Designing a minibinder against a Streptomycetaceae ATP/GTP-binding protein

The chemical problem here is how to cover an exposed, valine-rich strand while accommodating the charged residues around it. A strand edge offers backbone hydrogen bonds, but a partner must also cover its nonpolar side chains without burying unpaired charges. The target is an ATP/GTP-binding protein from Streptomycetaceae, possibly just one domain of it, and the binder has 72 residues. All structures and binding outcomes here are computational predictions, not measurements.

Target: MGILPRFDGEKPKKSKTKHKRKVSVEAVARRAVEKLTLPKPVIRTSPDEDDVQVVGVPTWMWVQRSTWVPVTQTAEVPGLTVTATARPHRAVWSMGEGGAVTCTGPGTPYSGKFRPEEQSPDCGYTYRMSSLAEPGRKFAVSVQVGWDVEWHGGGRAGRVPGLVIAAERPIEVDEVQAVVVR

Starting binder: MSLIERIIEYIEEAVRPLLERYKDRGDPEATVRYIPPPPGGRRATLEVTFSVDISDEDVRRVLAIVRRQLGR

In silico complex, binder last:
Amino acid sequence: MGILPRFDGEKPKKSKTKHKRKVSVEAVARRAVEKLTLPKPVIRTSPDEDDVQVVGVPTWMWVQRSTWVPVTQTAEVPGLTVTATARPHRAVWSMGEGGAVTCTGPGTPYSGKFRPEEQSPDCGYTYRMSSLAEPGRKFAVSVQVGWDVEWHGGGRAGRVPGLVIAAERPIEVDEVQAVVVR
Amino acid sequence: MSLIERIIEYIEEAVRPLLERYKDRGDPEATVRYIPPPPGGRRATLEVTFSVDISDEDVRRVLAIVRRQLGR
């Protein structure tokens, strides 16, 4: 059994090697990035069952873990696959009294193992005033989560800075006095 | 469980030893309640009510317990 001859009637001509139009890696990367759907953060505060906090008692803030996870997408053209990954890296909180609190992670969930007066190890805030003067007697608490996007493919890599996803939640803050009745 | 409920539980646990000093007075009880601010008022109240008359010193101890939980 010999090699069967194969006959191609035409050979490539000179112009085919010189003028190819490249789909740029950056164009495919843009497609991959455009496919990313970043989750809206879910605001949690300590304790999590209602939205009442107390002046002078540390408030723990955190973003629900399911919304603080890497997100990945790909885009393809023949001969090239580009992967884009978005990662959350910081949370900027507005607690309603002015200013901002920056946390570099999602925060630590409060749980029953912690005492009420305990401060968050990584993302907390202590209110100075009640929310009594606010509409509905609640502060508007907001978080802006910053995302870094990186992509790679075709021996190339790049970044897309500055993506922010935000959420807001009303929180009541009470000023509380102590009374003993005997 | 809410923050307020957590604070109440902690106060209840902290005052329980004080009740032992009065246990022969008809089974003393302590009730901790959170009272929202009244209409037009600015402060809520954490109220600890004792079923027996406790000493002035123990009143001060209970107030200190509650105030500590309130960040003071």

In the starting model, the binder's second strand (residues 44 to 50) pairs with the target's E175 to V181. Its second helix covers target V176, A178 and V180, while its first helix meets target loops around P47, V54 and P116. Swaps always refer to the binder, and each variant is compared with the baseline, the best design up to that point.

1. F50V+D56S is strongly disfavored by the calculation. In the baseline, binder F50 rests against target V180 and pairs its backbone with V181, while binder D56 forms a salt bridge with target R182. The variant yields no reliable bound structure. Less nonpolar bulk and a missing charge are both possible causes, and this pair cannot separate them.

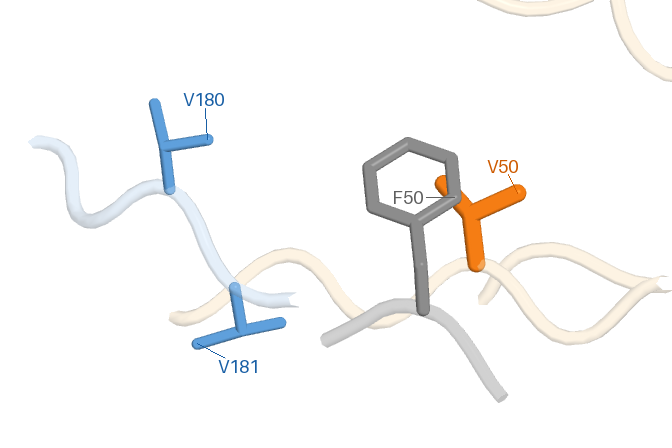
F50V beside target V180 and V181, with the old side chain gray, the new one orange and target residues blue. Only one of the repeated predictions is pictured each time, with dashes for its possible hydrogen bonds; the discussion ignores those that don't recur across predictions.

2. L46I has higher predicted affinity and becomes the baseline. Either residue at this second-strand position touches target V176 and makes backbone hydrogen bonds to Q177 and V179, so the contacts don't explain the gain. Isoleucine is beta-branched and generally suits strands, which may help hold the pairing geometry.

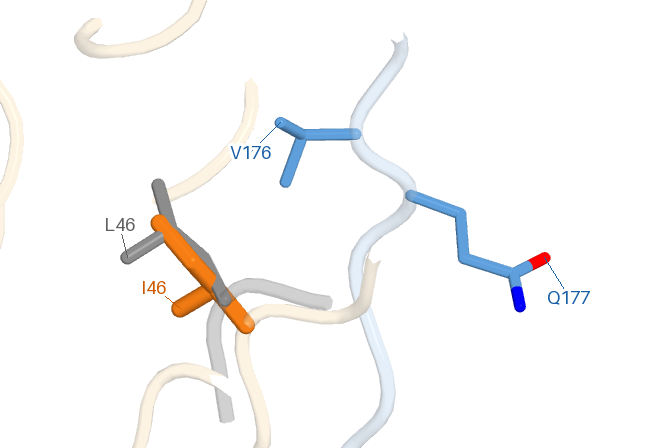
L46I with target V176 and Q177.

3. V48W+L70W is computed to be very unfavorable. Binder W48 keeps its strand pairing and adds target V180, while W70, on the second helix, reaches beyond target V176 to G56 and V57. Elsewhere, binder R6 loses its hydrogen bond to target Y110, and binder Y34 leaves V176. The large rings may be displacing their neighbors.

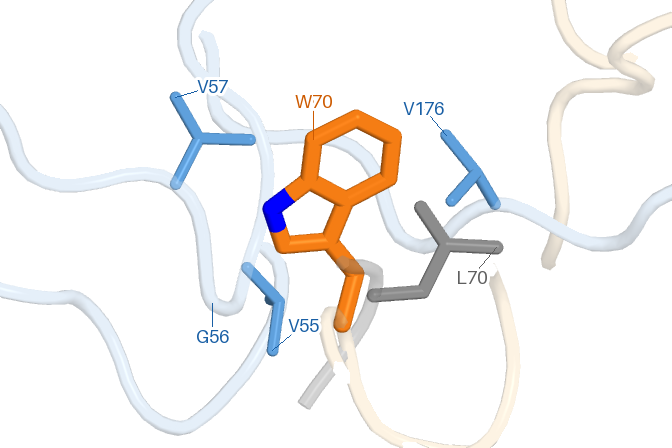
L70W with target V55, G56, V57 and V176, the old binder overlaid on the new pose.

4. With L3V+R43Q, predicted affinity is lower. Binder L3, at the start of the first helix, spans target P47, Q53, V54, V57 and P116 and makes a backbone hydrogen bond to D51. The shorter valine retains only P47. In the loop before the second strand, Q43 still touches target E175 and Q177 but cannot keep arginine's salt bridge to E175. Either loss could matter.

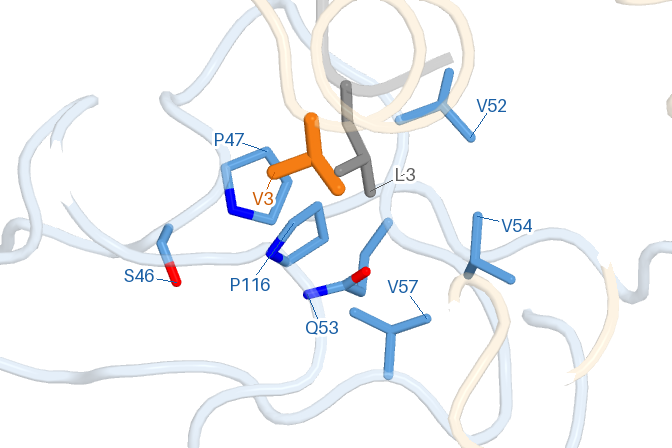
L3V among target P47, Q53, V54, V57 and P116.

5. The calculation disfavors V52F. This binder loop valine only grazes target R182, and phenylalanine finds no lasting partner. Nearby, binder T49 loses target V181 and binder D53 loses its salt bridge to R182, suggesting that the ring disturbs the loop.

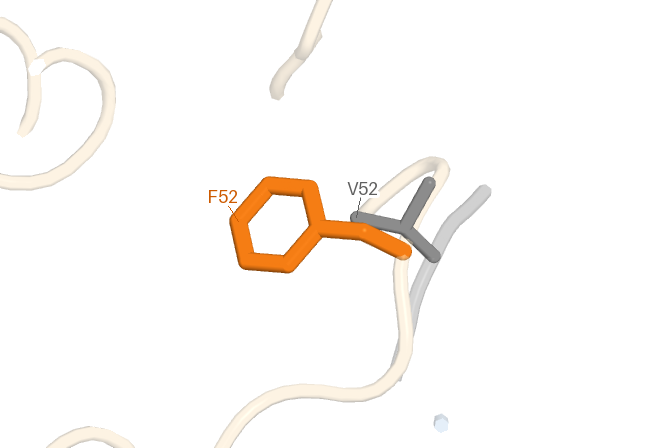
V52F, with no target residue near enough to be drawn.

6. A44G+Q69Y is favored by the calculation, and both swaps are carried forward. Binder G44 keeps alanine's backbone pairing with target E175 and Q177. Near the end of the second helix, Q69 hardly reaches the target, whereas Y69 hydrogen-bonds to target R115 and lies against R115 and E117. Binder I4 also gains target V54, although L3 loses P116. Tyrosine's ring and hydroxyl suit a charged surface, but neither swap is tested alone.

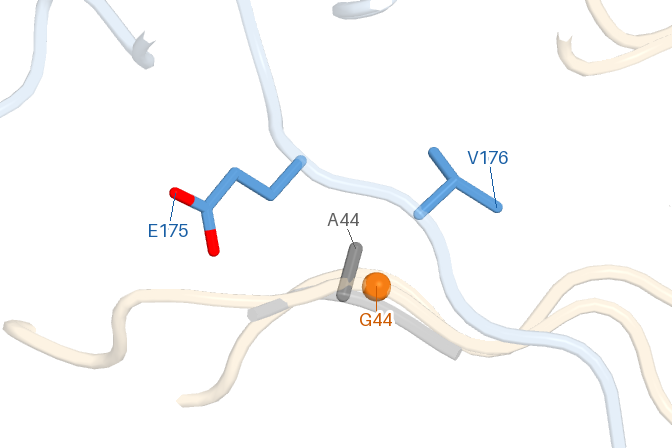
A44G beside target E175 and V176.

7. L3F+R68M lowers predicted affinity. Binder F3 picks up target Y110 and P116 but gives up Q53 and V54, and its neighbor I4 loses V54 too. Position 68, on the second helix, merely brushes target E117 with either side chain. The ring may fit less well than leucine, though the removed charge could also contribute.

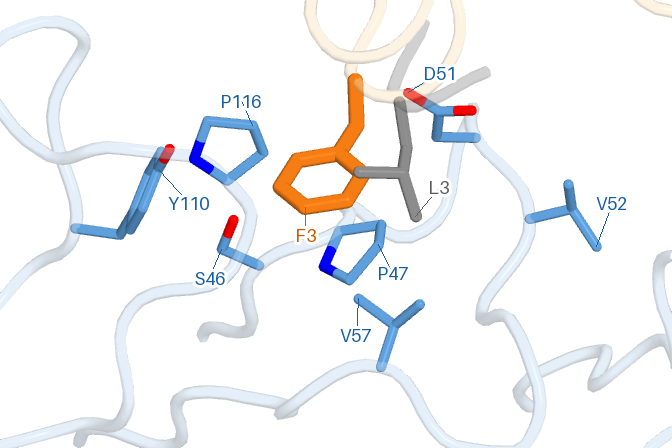
L3F among target P47, D51, V57, Y110 and P116.

8. S2K+R6E is computed to be unfavorable. Binder K2 makes fuller contact with target D51 than serine does. On the first helix, E6 keeps a hydrogen bond to target Y110 and adds P116, but loses arginine's bond to the F114 backbone. Arginine can donate to backbone carbonyls and glutamate cannot, which may account for the decline.

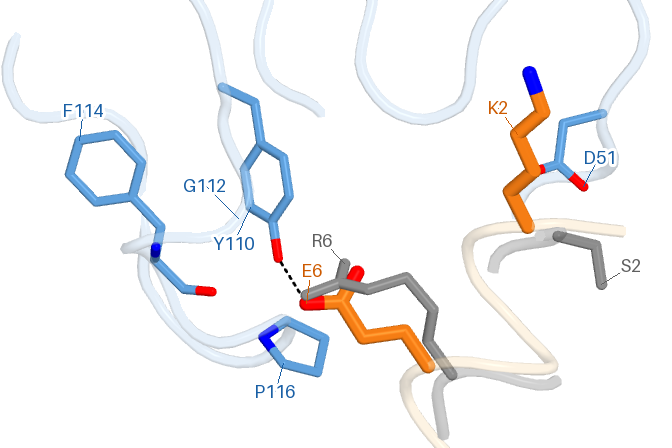
R6E and S2K with target D51, Y110, G112, F114 and P116.

9. For L3Y, predicted affinity is much lower. The tyrosine hydrogen-bonds to the target P116 backbone but abandons Q53, V54 and D51. Its helix neighbors suffer too: binder I4 loses target V54, R6 loses the F114 backbone, and Y10 loses R115. This single swap suggests that a large polar ring unseats the helix, at a cost the new hydrogen bond cannot repay.

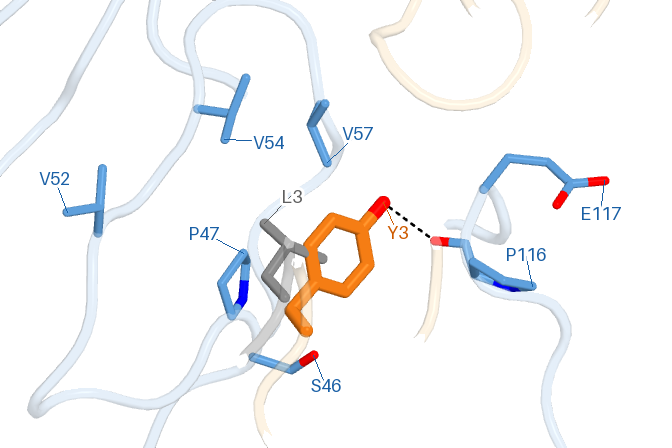
L3Y among target P47, V54, V57, P116 and E117.

10. L63A+L70I is computed to be roughly neutral, so the baseline stands. On the second helix, binder L63 covers target A178 and V180, while alanine scarcely reaches V180. I70 keeps target V176 and adds Q177. Either the bulk at 63 is dispensable or the other swap compensates.

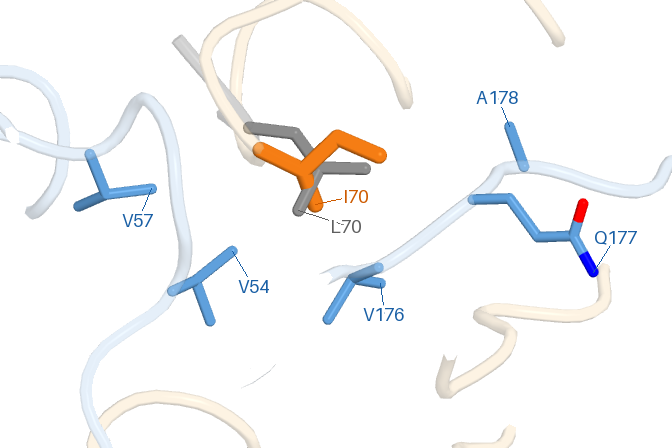
L70I with target V54, V57, V176, Q177 and A178.

11. The calculation strongly disfavors I7A+L70M. Binder I7 sits against target P116, a contact that alanine almost entirely loses. M70 keeps target V176 and adds V54, while binder I4 loses V54 and L3 trades Q53 for P116. A gap under the first helix is a plausible cause, but methionine may share the blame.

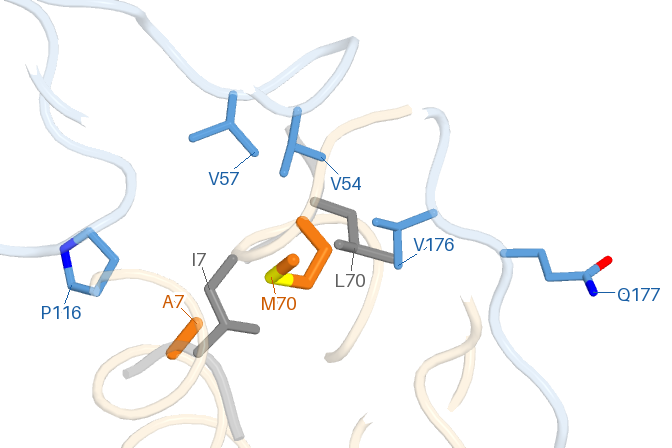
L70M and I7A with target V54, V57, P116 and V176.

12. D56Q leaves predicted affinity essentially unchanged and is not kept. The salt bridge from the binder's second helix to target R182 disappears, as do the contacts of binder I54 and V59 with that arginine. This charge pair seems expendable, which points to F50V as the likelier problem in variant 1, although serine at 56 is never tested alone.

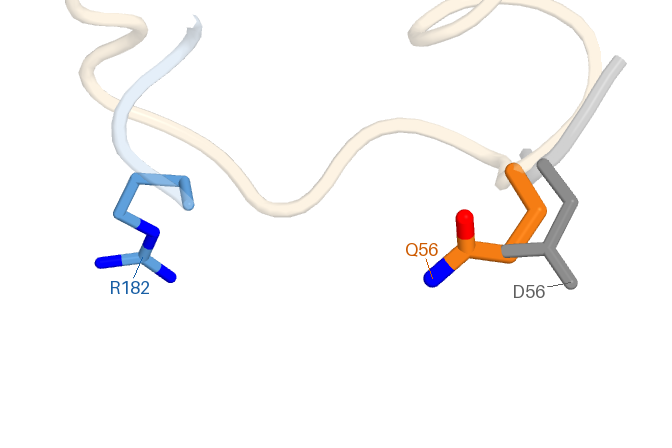
D56Q beside target R182.

13. R43N+T45I is neither favored nor disfavored by the calculation, and the baseline stays. Binder positions 42 and 43 both lose their salt bridges to target E175. On the strand, I45 keeps target V179 but lacks threonine's hydrogen bond to Q177. These polar contacts appear to add little, perhaps because water competes for them, making L3V the stronger suspect in variant 4.

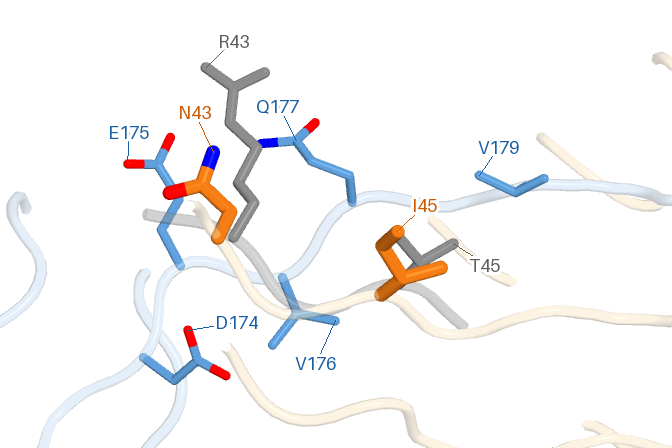
T45I and R43N along target D174 to Q177 and V179.

14. Predicted affinity is lower for L3F+I7V. Binder F3 again leaves target Q53 and V54 for P116, this time also losing its backbone bond to D51. Binder V7 still reaches P116. The swaps aren't separated, but the loss of V54 by binder residues 3 and 4 repeats the earlier aromatic pattern.

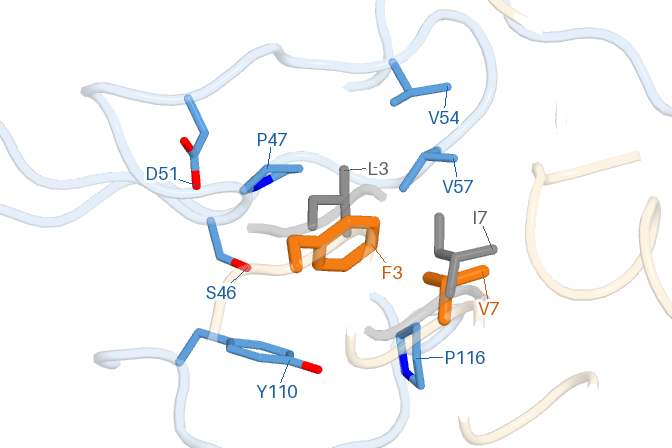
L3F and I7V with target P47, V54, V57 and P116.

15. S2T+R72Q is computed to be favorable and becomes the baseline. Binder T2 settles against target D51, which serine only skims. At the other terminus, Q72 hydrogen-bonds to the target V176 backbone, a bond R72 makes in the starting model but no longer holds in the outgoing baseline. Binder R6 gains the target G112 backbone, while R43 loses its salt bridge to E175. Better seating of either end could explain the gain.

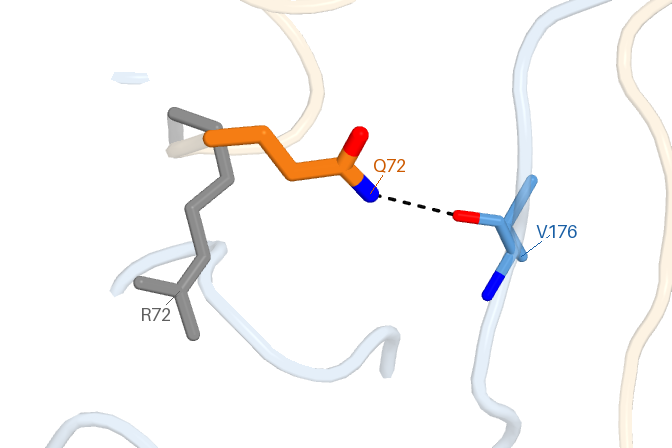
R72Q beside target V176.

16. L3F+Y10K is strongly disfavored by the calculation. Binder F3 once more gives up target Q53 and V54. Further along the helix, Y10 lies across target R115 and P116, whereas lysine keeps only P116. The drop exceeds those of the other L3F variants, so losing the ring or placing a positive charge near R115 may add a penalty.

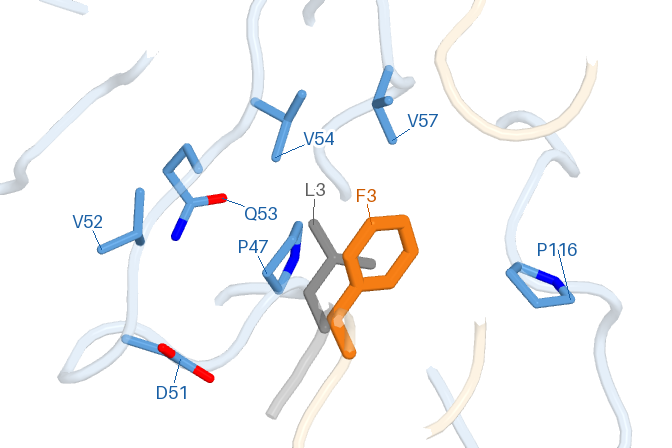
L3F among target P47, Q53, V54, V57 and P116.

17. G44L+S55L makes predicted affinity far lower. Binder L44 keeps the strand pairing and adds target D174 and V176, but binder L3 loses Q53, V54 and V57. Loop position 55 stays at the fringe of target R182 with either residue. Bulk at 44 may push the first helix out of place, though S55L cannot be excluded.

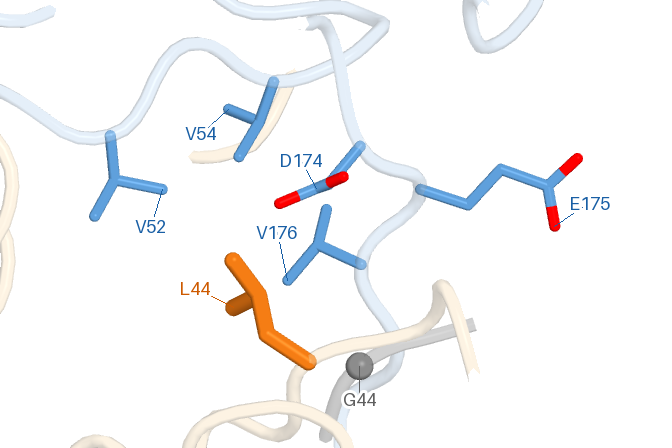
G44L with target V52, V54, D174, E175 and V176.

18. R42H+R43K is computed to make little difference and is not adopted. Binder H42 keeps target L132, adds S130, and replaces arginine's salt bridge to E175 with a backbone hydrogen bond. K43 touches target E175 and Q177 as arginine does. This loop again looks tolerant of polar replacements.

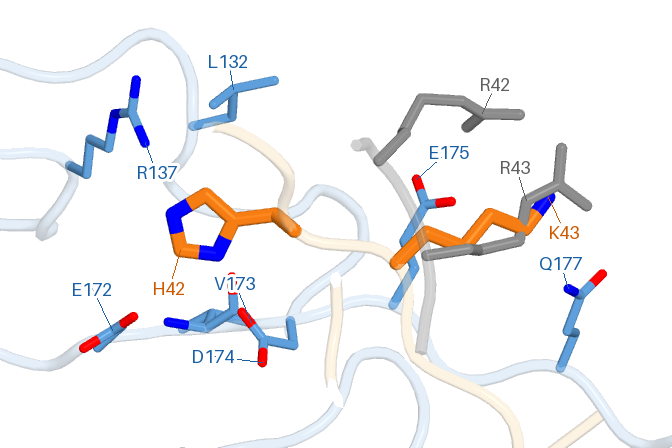
R42H and R43K near target L132, R137, E175 and Q177, the old binder overlaid on the new pose.

The best design is variant 15, carrying S2T+A44G+L46I+Q69Y+R72Q. Its modelled interface is confident, and its predicted affinity is far higher than that of the start.

Final binder: MTLIERIIEYIEEAVRPLLERYKDRGDPEATVRYIPPPPGGRRGTIEVTFSVDISDEDVRRVLAIVRRYLGQ

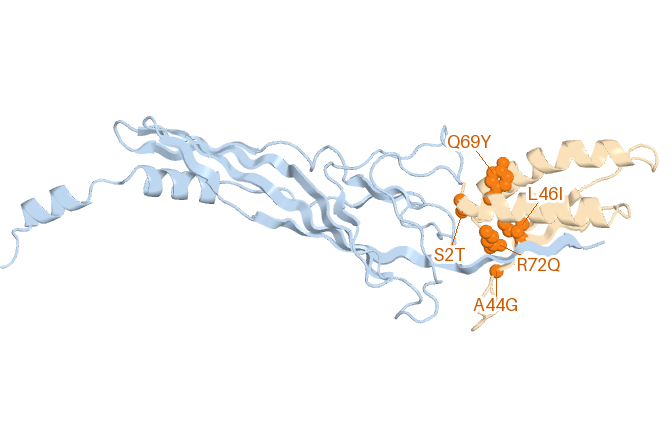
The final complex, with the target pale blue, the binder pale orange and side chains that differ from the start as orange spheres.

The predictions favor a binder that pairs with target E175 to V181 and covers that strand with well-fitted nonpolar side chains. That means isoleucine at binder position 46, probably phenylalanine at 50, leucine or isoleucine at 70, and a small residue at 44. On the first helix, they favor leucine at 3 against target P47, Q53, V54 and V57. Evidence from paired swaps also supports arginine at 6 for the target's loop backbone, a branched nonpolar residue at 7 against P116, and tyrosine at 10 across R115 and P116. T2, Y69 and Q72 belong to favored pairs, with their individual contributions unresolved.

Salt bridges to target E175 and R182 appear optional. The calculations argue against aromatics at binder positions 3 and 52 and, less directly, against tryptophan at 48 or 70, leucine at 44, and shrinking 3, 7 or 50. Larger side chains often gain contacts while their neighbors lose them, so the predictions favor additions that leave the first helix seated.